Designing a nanobody against a DUF3820 family protein

The target is a DUF3820 family protein from Hydrogenophaga, or possibly one domain of it. The site is mostly helical, takes in the start of the chain and a long stretch near its end, and mixes nonpolar with charged side chains.

Target sequence: MKAEDLERLITTEMPFGKHKGTPIADLPGNYLNWFAREGFPKGDIGRLLQLMHEIDHNGLSDLLAPLRRRS

The binder is a nanobody (VHH) of 123 residues, numbered sequentially rather than by an antibody scheme.

Starting design: QVQLQESGGGLVQAGGSLRLSCAASGRISNIKAMGWFRQAPGKEREFVTAIARNGGGTNYADSVKGRFTISRDNAKNTAYLQMNSLKPEDTAVYYCAGLSPRPGGKSGVQSYWGQGTQVTVSS

Every structure and every verdict on binding here is computed, not measured. Each variant is made from the running best, initially the starting design, and compared with it. All replacements are in the binder, and target residues are identified as such.

1. Do G35R, N54K, K106Y and Y112L add up to a predicted gain, loss or wash? A loss, and the variant cannot be placed on the target with confidence. In the starting design, G35 and Y112 graze the target's L63 and L60 respectively, N54 has no stable partner, and K106 shares a backbone hydrogen bond with the target's M1. A long, charged arginine may be hard to fit beside that leucine, but any of the replacements could be responsible.

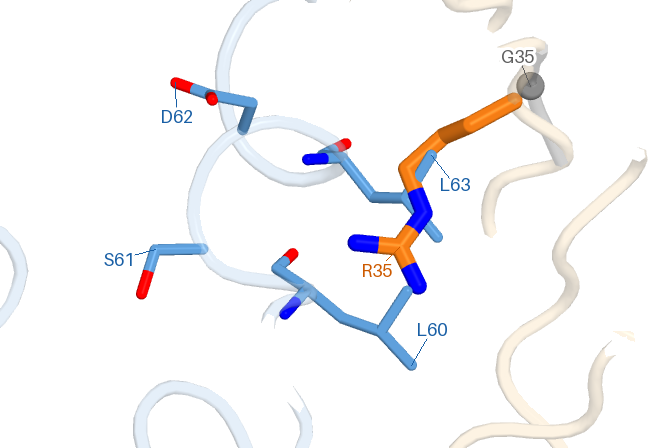
G35R laid onto the earlier pose near the target's L60, D62 and L63, with the old side chain gray, the new one orange and target residues blue. Here and below, any dashes link polar atoms that lie close in one sampled model; the discussion ignores those that don't recur across predictions.

2. Do T58G and R102K improve predicted binding? No, they are roughly neutral and are not kept. Lysine retains the positive charge at CDR3 position 102, along with the salt bridge to the target's E54. In CDR2, position 58 trades a faint contact with the target's P66 for one with its R69. Binder F37 and N59 lose their packing against the target's D62 and P66 respectively, at little apparent cost.

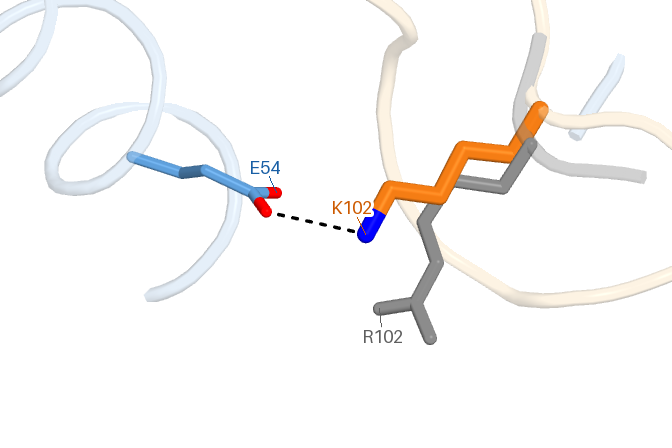
R102K beside the target's E54.

3. Is the variant with M34L, A50S, L99V and P101V predicted to strengthen or weaken binding? To weaken it, with no reliable pose to inspect. Beforehand, L99 in CDR3 rests against the target's I55, L60 and L63, and A50 in CDR2 against its L63 and P66. P101 meets the target's M1, while M34 only brushes its L63. Shortening the leucine and making the alanine polar could each loosen this greasy interface, though their effects cannot be separated.

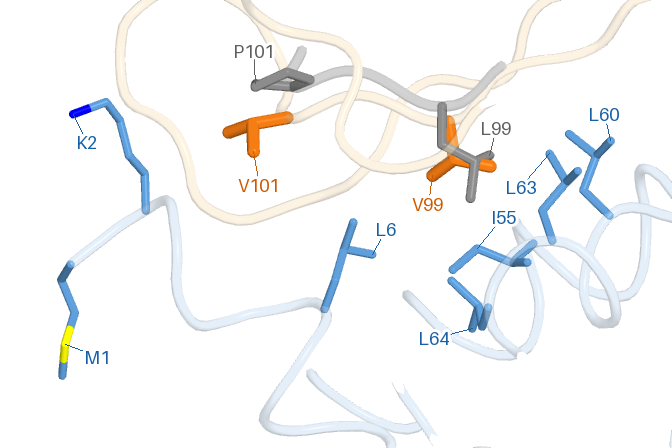
L99V and P101V with the target's M1, L6, I55, L60 and L63.

4. Is predicted binding enhanced by G35N, S100T, P101V and S107H? No, it is diminished, and the pose is uncertain. G35 lies at the edge of the target's L63, S100 and S107 skim its M1, and P101 touches that methionine more fully. Proline restricts the backbone, so replacing it might disturb CDR3. This variant also shares the loss of G35 with variant 1, leaving more than one plausible cause.

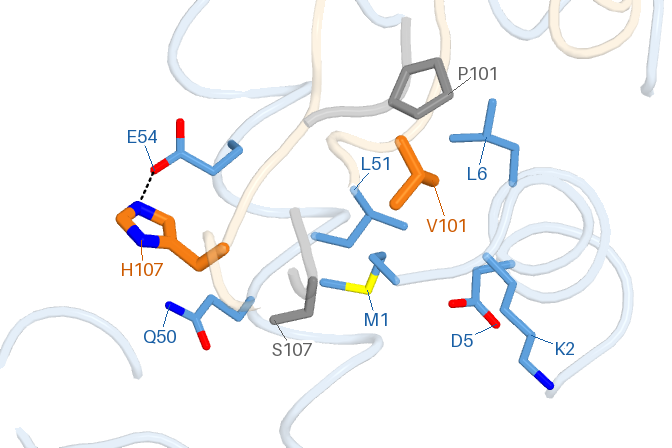
P101V and S107H near the target's M1, L6, Q50 and E54.

5. Do A50L and S100V strengthen binding in the model? No, it gets weaker, and no dependable pose emerges. S100 has only a glancing contact with the target's M1, whereas the methyl group of A50 already reaches its L63 and P66. Variants with polar serine and bulkier leucine at position 50 have both lost ground. That suggests a tight nonpolar spot, although neither replacement is tested alone.

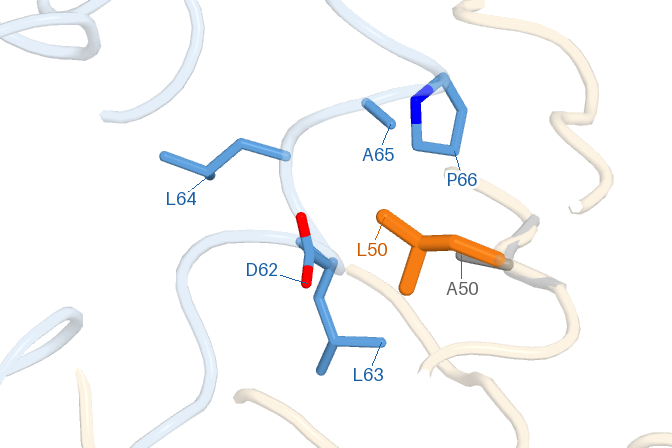
A50L laid onto the earlier pose near the target's L63, A65 and P66.

6. Are P101K and Y112H a gain, a loss or a wash for predicted binding? A loss, again without a trustworthy pose. A flexible, charged lysine replaces the rigid ring that lies against the target's M1, and histidine replaces a tyrosine that only skirts its L60. Losing the proline seems the likelier cause, but that is an inference. The starting design remains the running best.

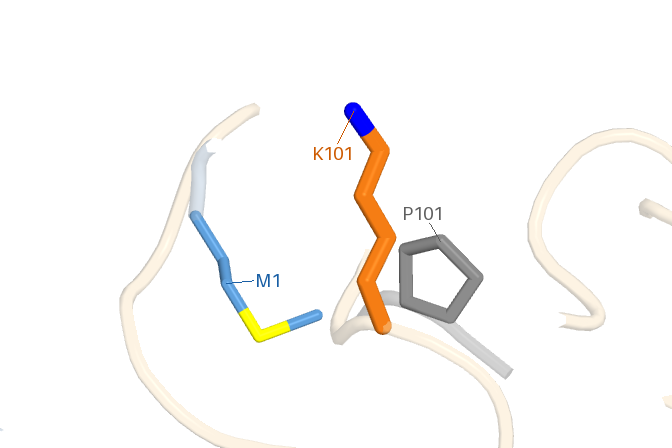
P101K beside the target's M1.

7. Does A52I improve predicted binding? Yes, by a large margin, and it becomes the running best. Alanine at this CDR2 position hardly reaches the target's P66 and L67, while isoleucine sits against both. Framework residue F47 also gains the target's A65, although binder V109 loses its I55. As the only replacement, A52I earns the credit, probably because its branched hydrocarbon chain fills space over a nonpolar patch that alanine leaves open.

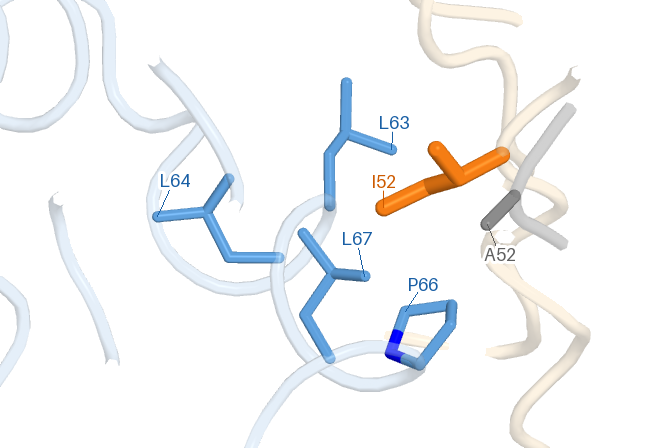
A52I with the target's L63, L64, P66 and L67.

8. Are G55D and K106P predicted to strengthen or weaken binding? To strengthen it, and both are carried forward. Position 55 has no lasting target contact before or after. P106 gives up the lysine's backbone hydrogen bond with the target's M1 and just grazes its Q50. Binder S107 now lies against the target's Q50 and E54, V109 swaps a hydrogen bond to that glutamate for packing, and R102 loses its salt bridge. Proline may steady CDR3 in a useful shape, but the contacts do not clearly explain the gain.

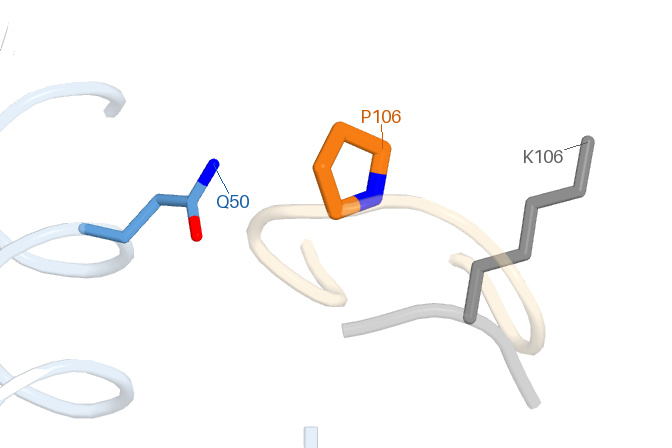
K106P near the target's Q50, with the old binder laid onto the new pose.

9. Is binding expected to be enhanced by L99P and S111K? No, it is greatly diminished, and the model settles on no convincing pose. In the running best, L99 covers the target's I55, L60 and L63, and S111 sits against its N58. Proline lacks leucine's reach and constrains the backbone, while lysine needs far more room than serine. Either could unsettle the way CDR3 lies on the target.

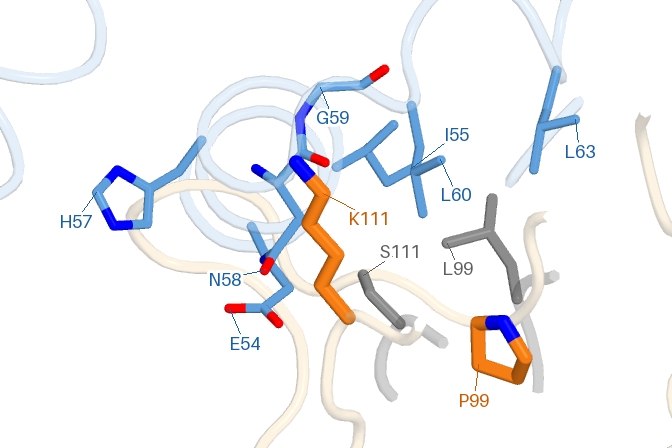
L99P and S111K laid onto the earlier pose near the target's I55, N58, L60 and L63.

10. Does I31L strengthen predicted binding? No, it stays about the same, and I31 is retained. Neither isomer at this CDR1 position keeps any contact with the target, so a conservative swap has little to act on. Binder N59 loses a contact with the target's R69, which therefore seems dispensable.

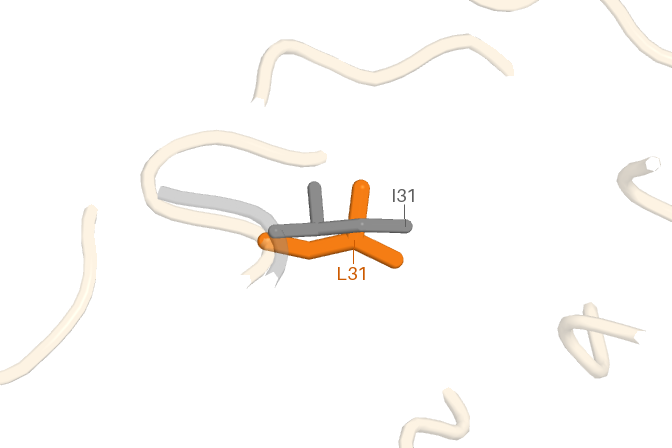
I31L, with no target residue close enough to draw.

11. Gain, loss or wash: what is predicted for G57V, P101L, P106S and S107R? A large loss. V57 meets the target's P66 more fully than glycine does, but L101 shifts from the target's M1 to its L6. S106 still skims the target's Q50, while R107 abandons the serine's contacts with its Q50 and E54. Binder G108 and V109 both let go of the target's M1, though V109 regains its I55. Releasing the methionine, perhaps because both prolines are gone, may outweigh the new nonpolar contacts.

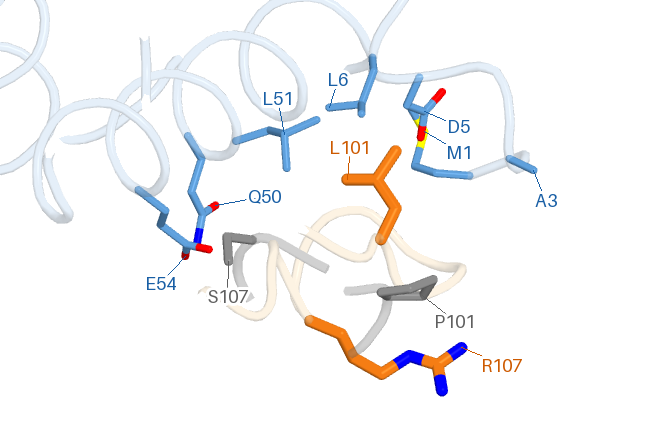
P101L and S107R with the target's M1, L6, Q50 and E54.

12. Do I52Y and S107L improve binding in the model? No, they make it much worse. Tyrosine keeps the target's L67 and reaches its L6 and E7, but leaves its P66. L107 moves from the target's Q50 and E54 to its R47, and binder R102 recovers the salt bridge with the target's E54. The aromatic ring may be too large for the space isoleucine fills, although the CDR3 replacement could share the blame.

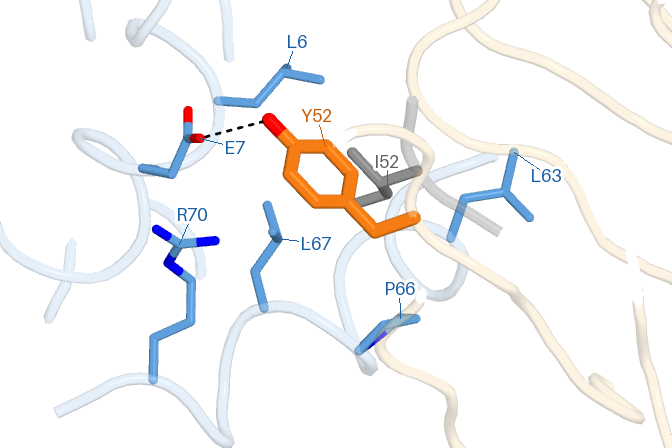
I52Y with the target's L6, E7, P66 and L67.

13. Is I52F predicted to strengthen or weaken binding? To weaken it, so I52 stays. Phenylalanine keeps the target's P66 and L67 and adds its L6 and L64, while binder N59 loses the seemingly dispensable contact with its R69. Touching more of the target is thus no guarantee of a better prediction. Taken with the alanine and tyrosine results, this suggests that position 52 suits a medium aliphatic side chain better than a tiny one or a broad ring.

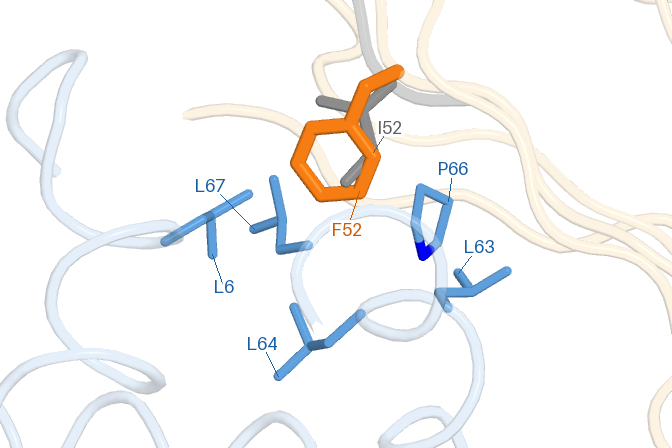
I52F with the target's L6, L64, P66 and L67.

14. Is predicted binding enhanced by A97I and P106A? No, it is sharply diminished. I97, at the base of CDR3, presses against the target's L60 and L63, which alanine only brushes. A106 restores the backbone bond to the target's M1, and binder R102 and V109 renew their polar links to its E54. However, binder L99 loses the target's L60, F47 loses its A65, and S107 loses its Q50. Isoleucine may crowd neighbors off the surface, or the loop may miss its proline.

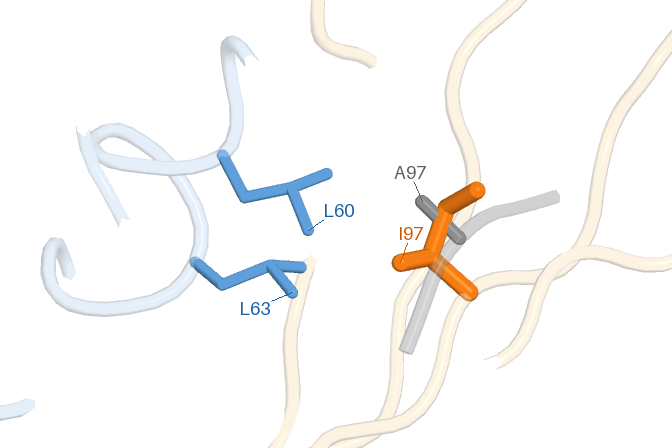
A97I beside the target's L60 and L63.

15. Do A33V, G105E, G108L and Y112S strengthen predicted binding? Yes, and together they form the new running best. V33 in CDR1 turns a faint touch on the target's L63 into proper packing. L108 keeps the backbone bond to the target's M1 and adds a contact with its Q50. E105 has no stable partner, and S112, like the tyrosine, only grazes the target's L60. Binder D55 gains a salt bridge with the target's R70, A97 gains its L60, and L99 gains its L6, while P101 leaves its M1 and S107 its Q50. Fuller coverage of the target's leucines may explain the gain, but no single replacement can be credited.

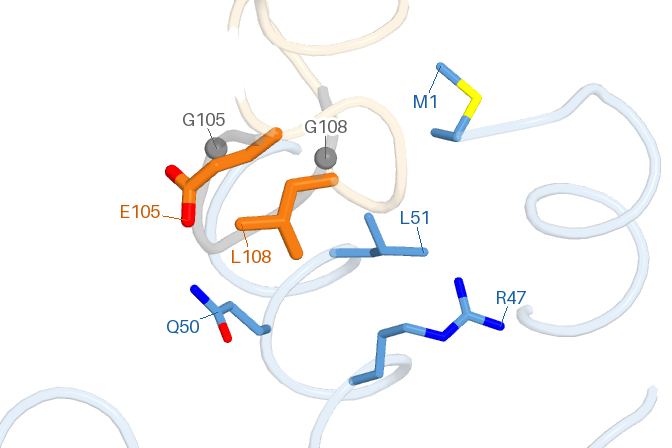
G108L and G105E with the target's M1, R47, Q50 and L51.

16. Do V33I, N59R, G98N and V109Y come out as a predicted gain, loss or wash? A large loss, with the pose left in doubt. Every replacement adds bulk at the interface. In the running best, V33 meets the target's L63, N59 its A65 and P66, and V109 its M1, L51 and E54, while G98 is just in reach of its L60 and L63. Crowding is a reasonable guess, and R59 might also be repelled by the target's nearby R69.

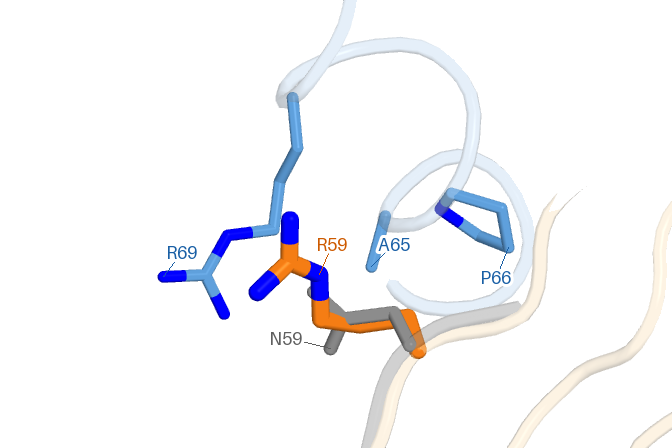
N59R laid onto the earlier pose near the target's A65, P66 and R69.

17. Do S111D and S112A improve predicted binding? No, they make it far worse. In the running best, S111 hydrogen bonds to the target's E54 through both backbone and side chain, and nestles against its N58. D111 keeps none of this, and A112 loses the light touch on the target's L60. Binder K32, A97 and L108 also lose packing against the target's M1, L60 and Q50 respectively. Aspartate is a plausible culprit, since it trades a hydrogen bond donor for a negative charge beside a glutamate.

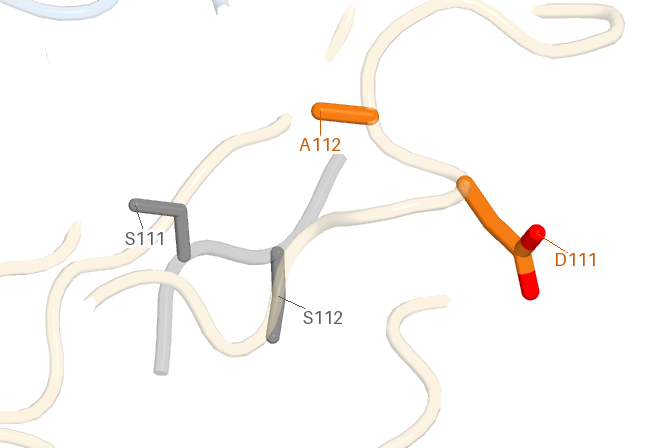
S111D and S112A, with the old binder laid onto the new pose and no target residue close enough to draw.

18. Are K32L, A50M, P106M and S111R predicted to strengthen or weaken binding? To weaken it greatly. L32 moves from the target's M1 to its L6 and L67, and M50 keeps the alanine's partners. M106 lacks the backbone bond to the target's M1 that P106 makes in the running best. R111 forfeits the hydrogen bonds to the target's E54 despite its opposite charge, and framework residues F37 and F47 lose the target's D62 and A65 respectively. Variants with either charge at position 111 have now fared badly, hinting that serine's small size and hydroxyl matter.

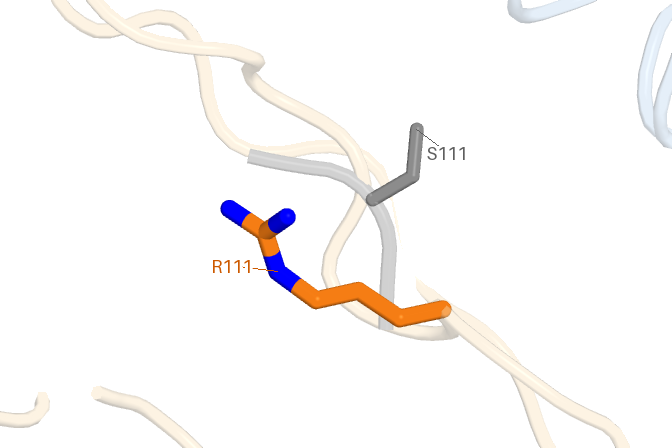
S111R, with the old binder laid onto the new pose and no target residue close enough to draw.

19. Is binding expected to be enhanced by K32F, L99N, Q110S and S112Y? No, it is much diminished. N99 keeps only a faint touch on the target's L60 and L63, where leucine covers these along with its L6 and I55. F32 leaves the target's M1 for its A3 and L6, S110 loses a slight contact with its E54, and Y112 still skims its L60. Binder L108 and S111 lose their backbone bonds to the target, although the R102 salt bridge returns. A polar amide facing a hydrophobic patch is a likely contributor, but it is not tested alone.

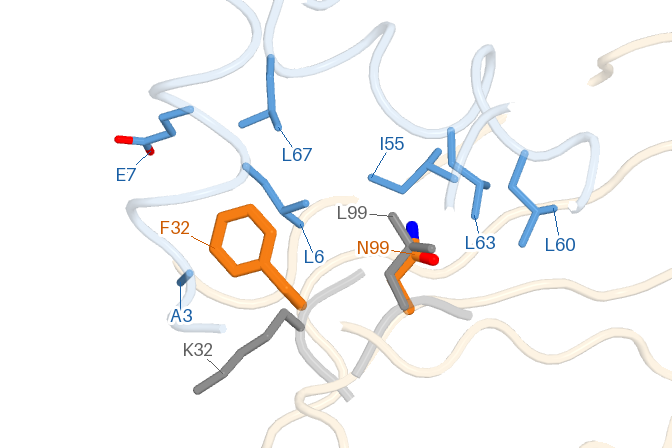
L99N and K32F with the target's A3, L6, I55, L60 and L63.

The overall best is variant 15, which carries A33V, A52I, G55D, G105E, K106P, G108L and Y112S. It is predicted to bind far better than the starting design, and its modelled interface is confident.

Final design: QVQLQESGGGLVQAGGSLRLSCAASGRISNIKVMGWFRQAPGKEREFVTAIIRNDGGTNYADSVKGRFTISRDNAKNTAYLQMNSLKPEDTAVYYCAGLSPRPGEPSLVQSSWGQGTQVTVSS

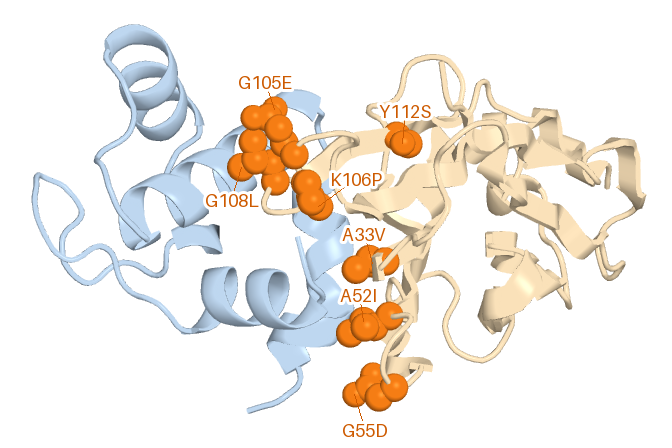
The whole final complex, with the target pale blue, the binder pale orange and the side chains that differ from the start as orange spheres.

What does this target want from a binder? The predictions favor well-fitted nonpolar side chains over its L6, I55, L60, L63, P66 and L67. The clearest evidence is for isoleucine at binder position 52, which beats both alanine and phenylalanine in single replacements. The other preferences are inferred from contacts and combined replacements: leucine at 99, valine at 33, and small alanines at 50 and 97. Framework residues F37, F47 and W113 complete this surface, with N59 against the target's A65 and P66.

Around that patch, the predictions favor a CDR3 with prolines at 101 and 106, backbone hydrogen bonds from 106 and 108 to the target's M1, and valine at 109 against its M1 and L51. A small hydroxyl at 111 suits the target's E54 and N58. Binder D55 pairs with the target's R70, but the salt bridge from R102 to the target's E54 appears optional.

The predictions argue against aromatic rings at 52, shorter or polar residues at 99, charges at 111, loss of either CDR3 proline, and extra bulk at 35, 50 or 97. Across these variants, they favor side chains that fit the available space over ones that simply touch more of the target.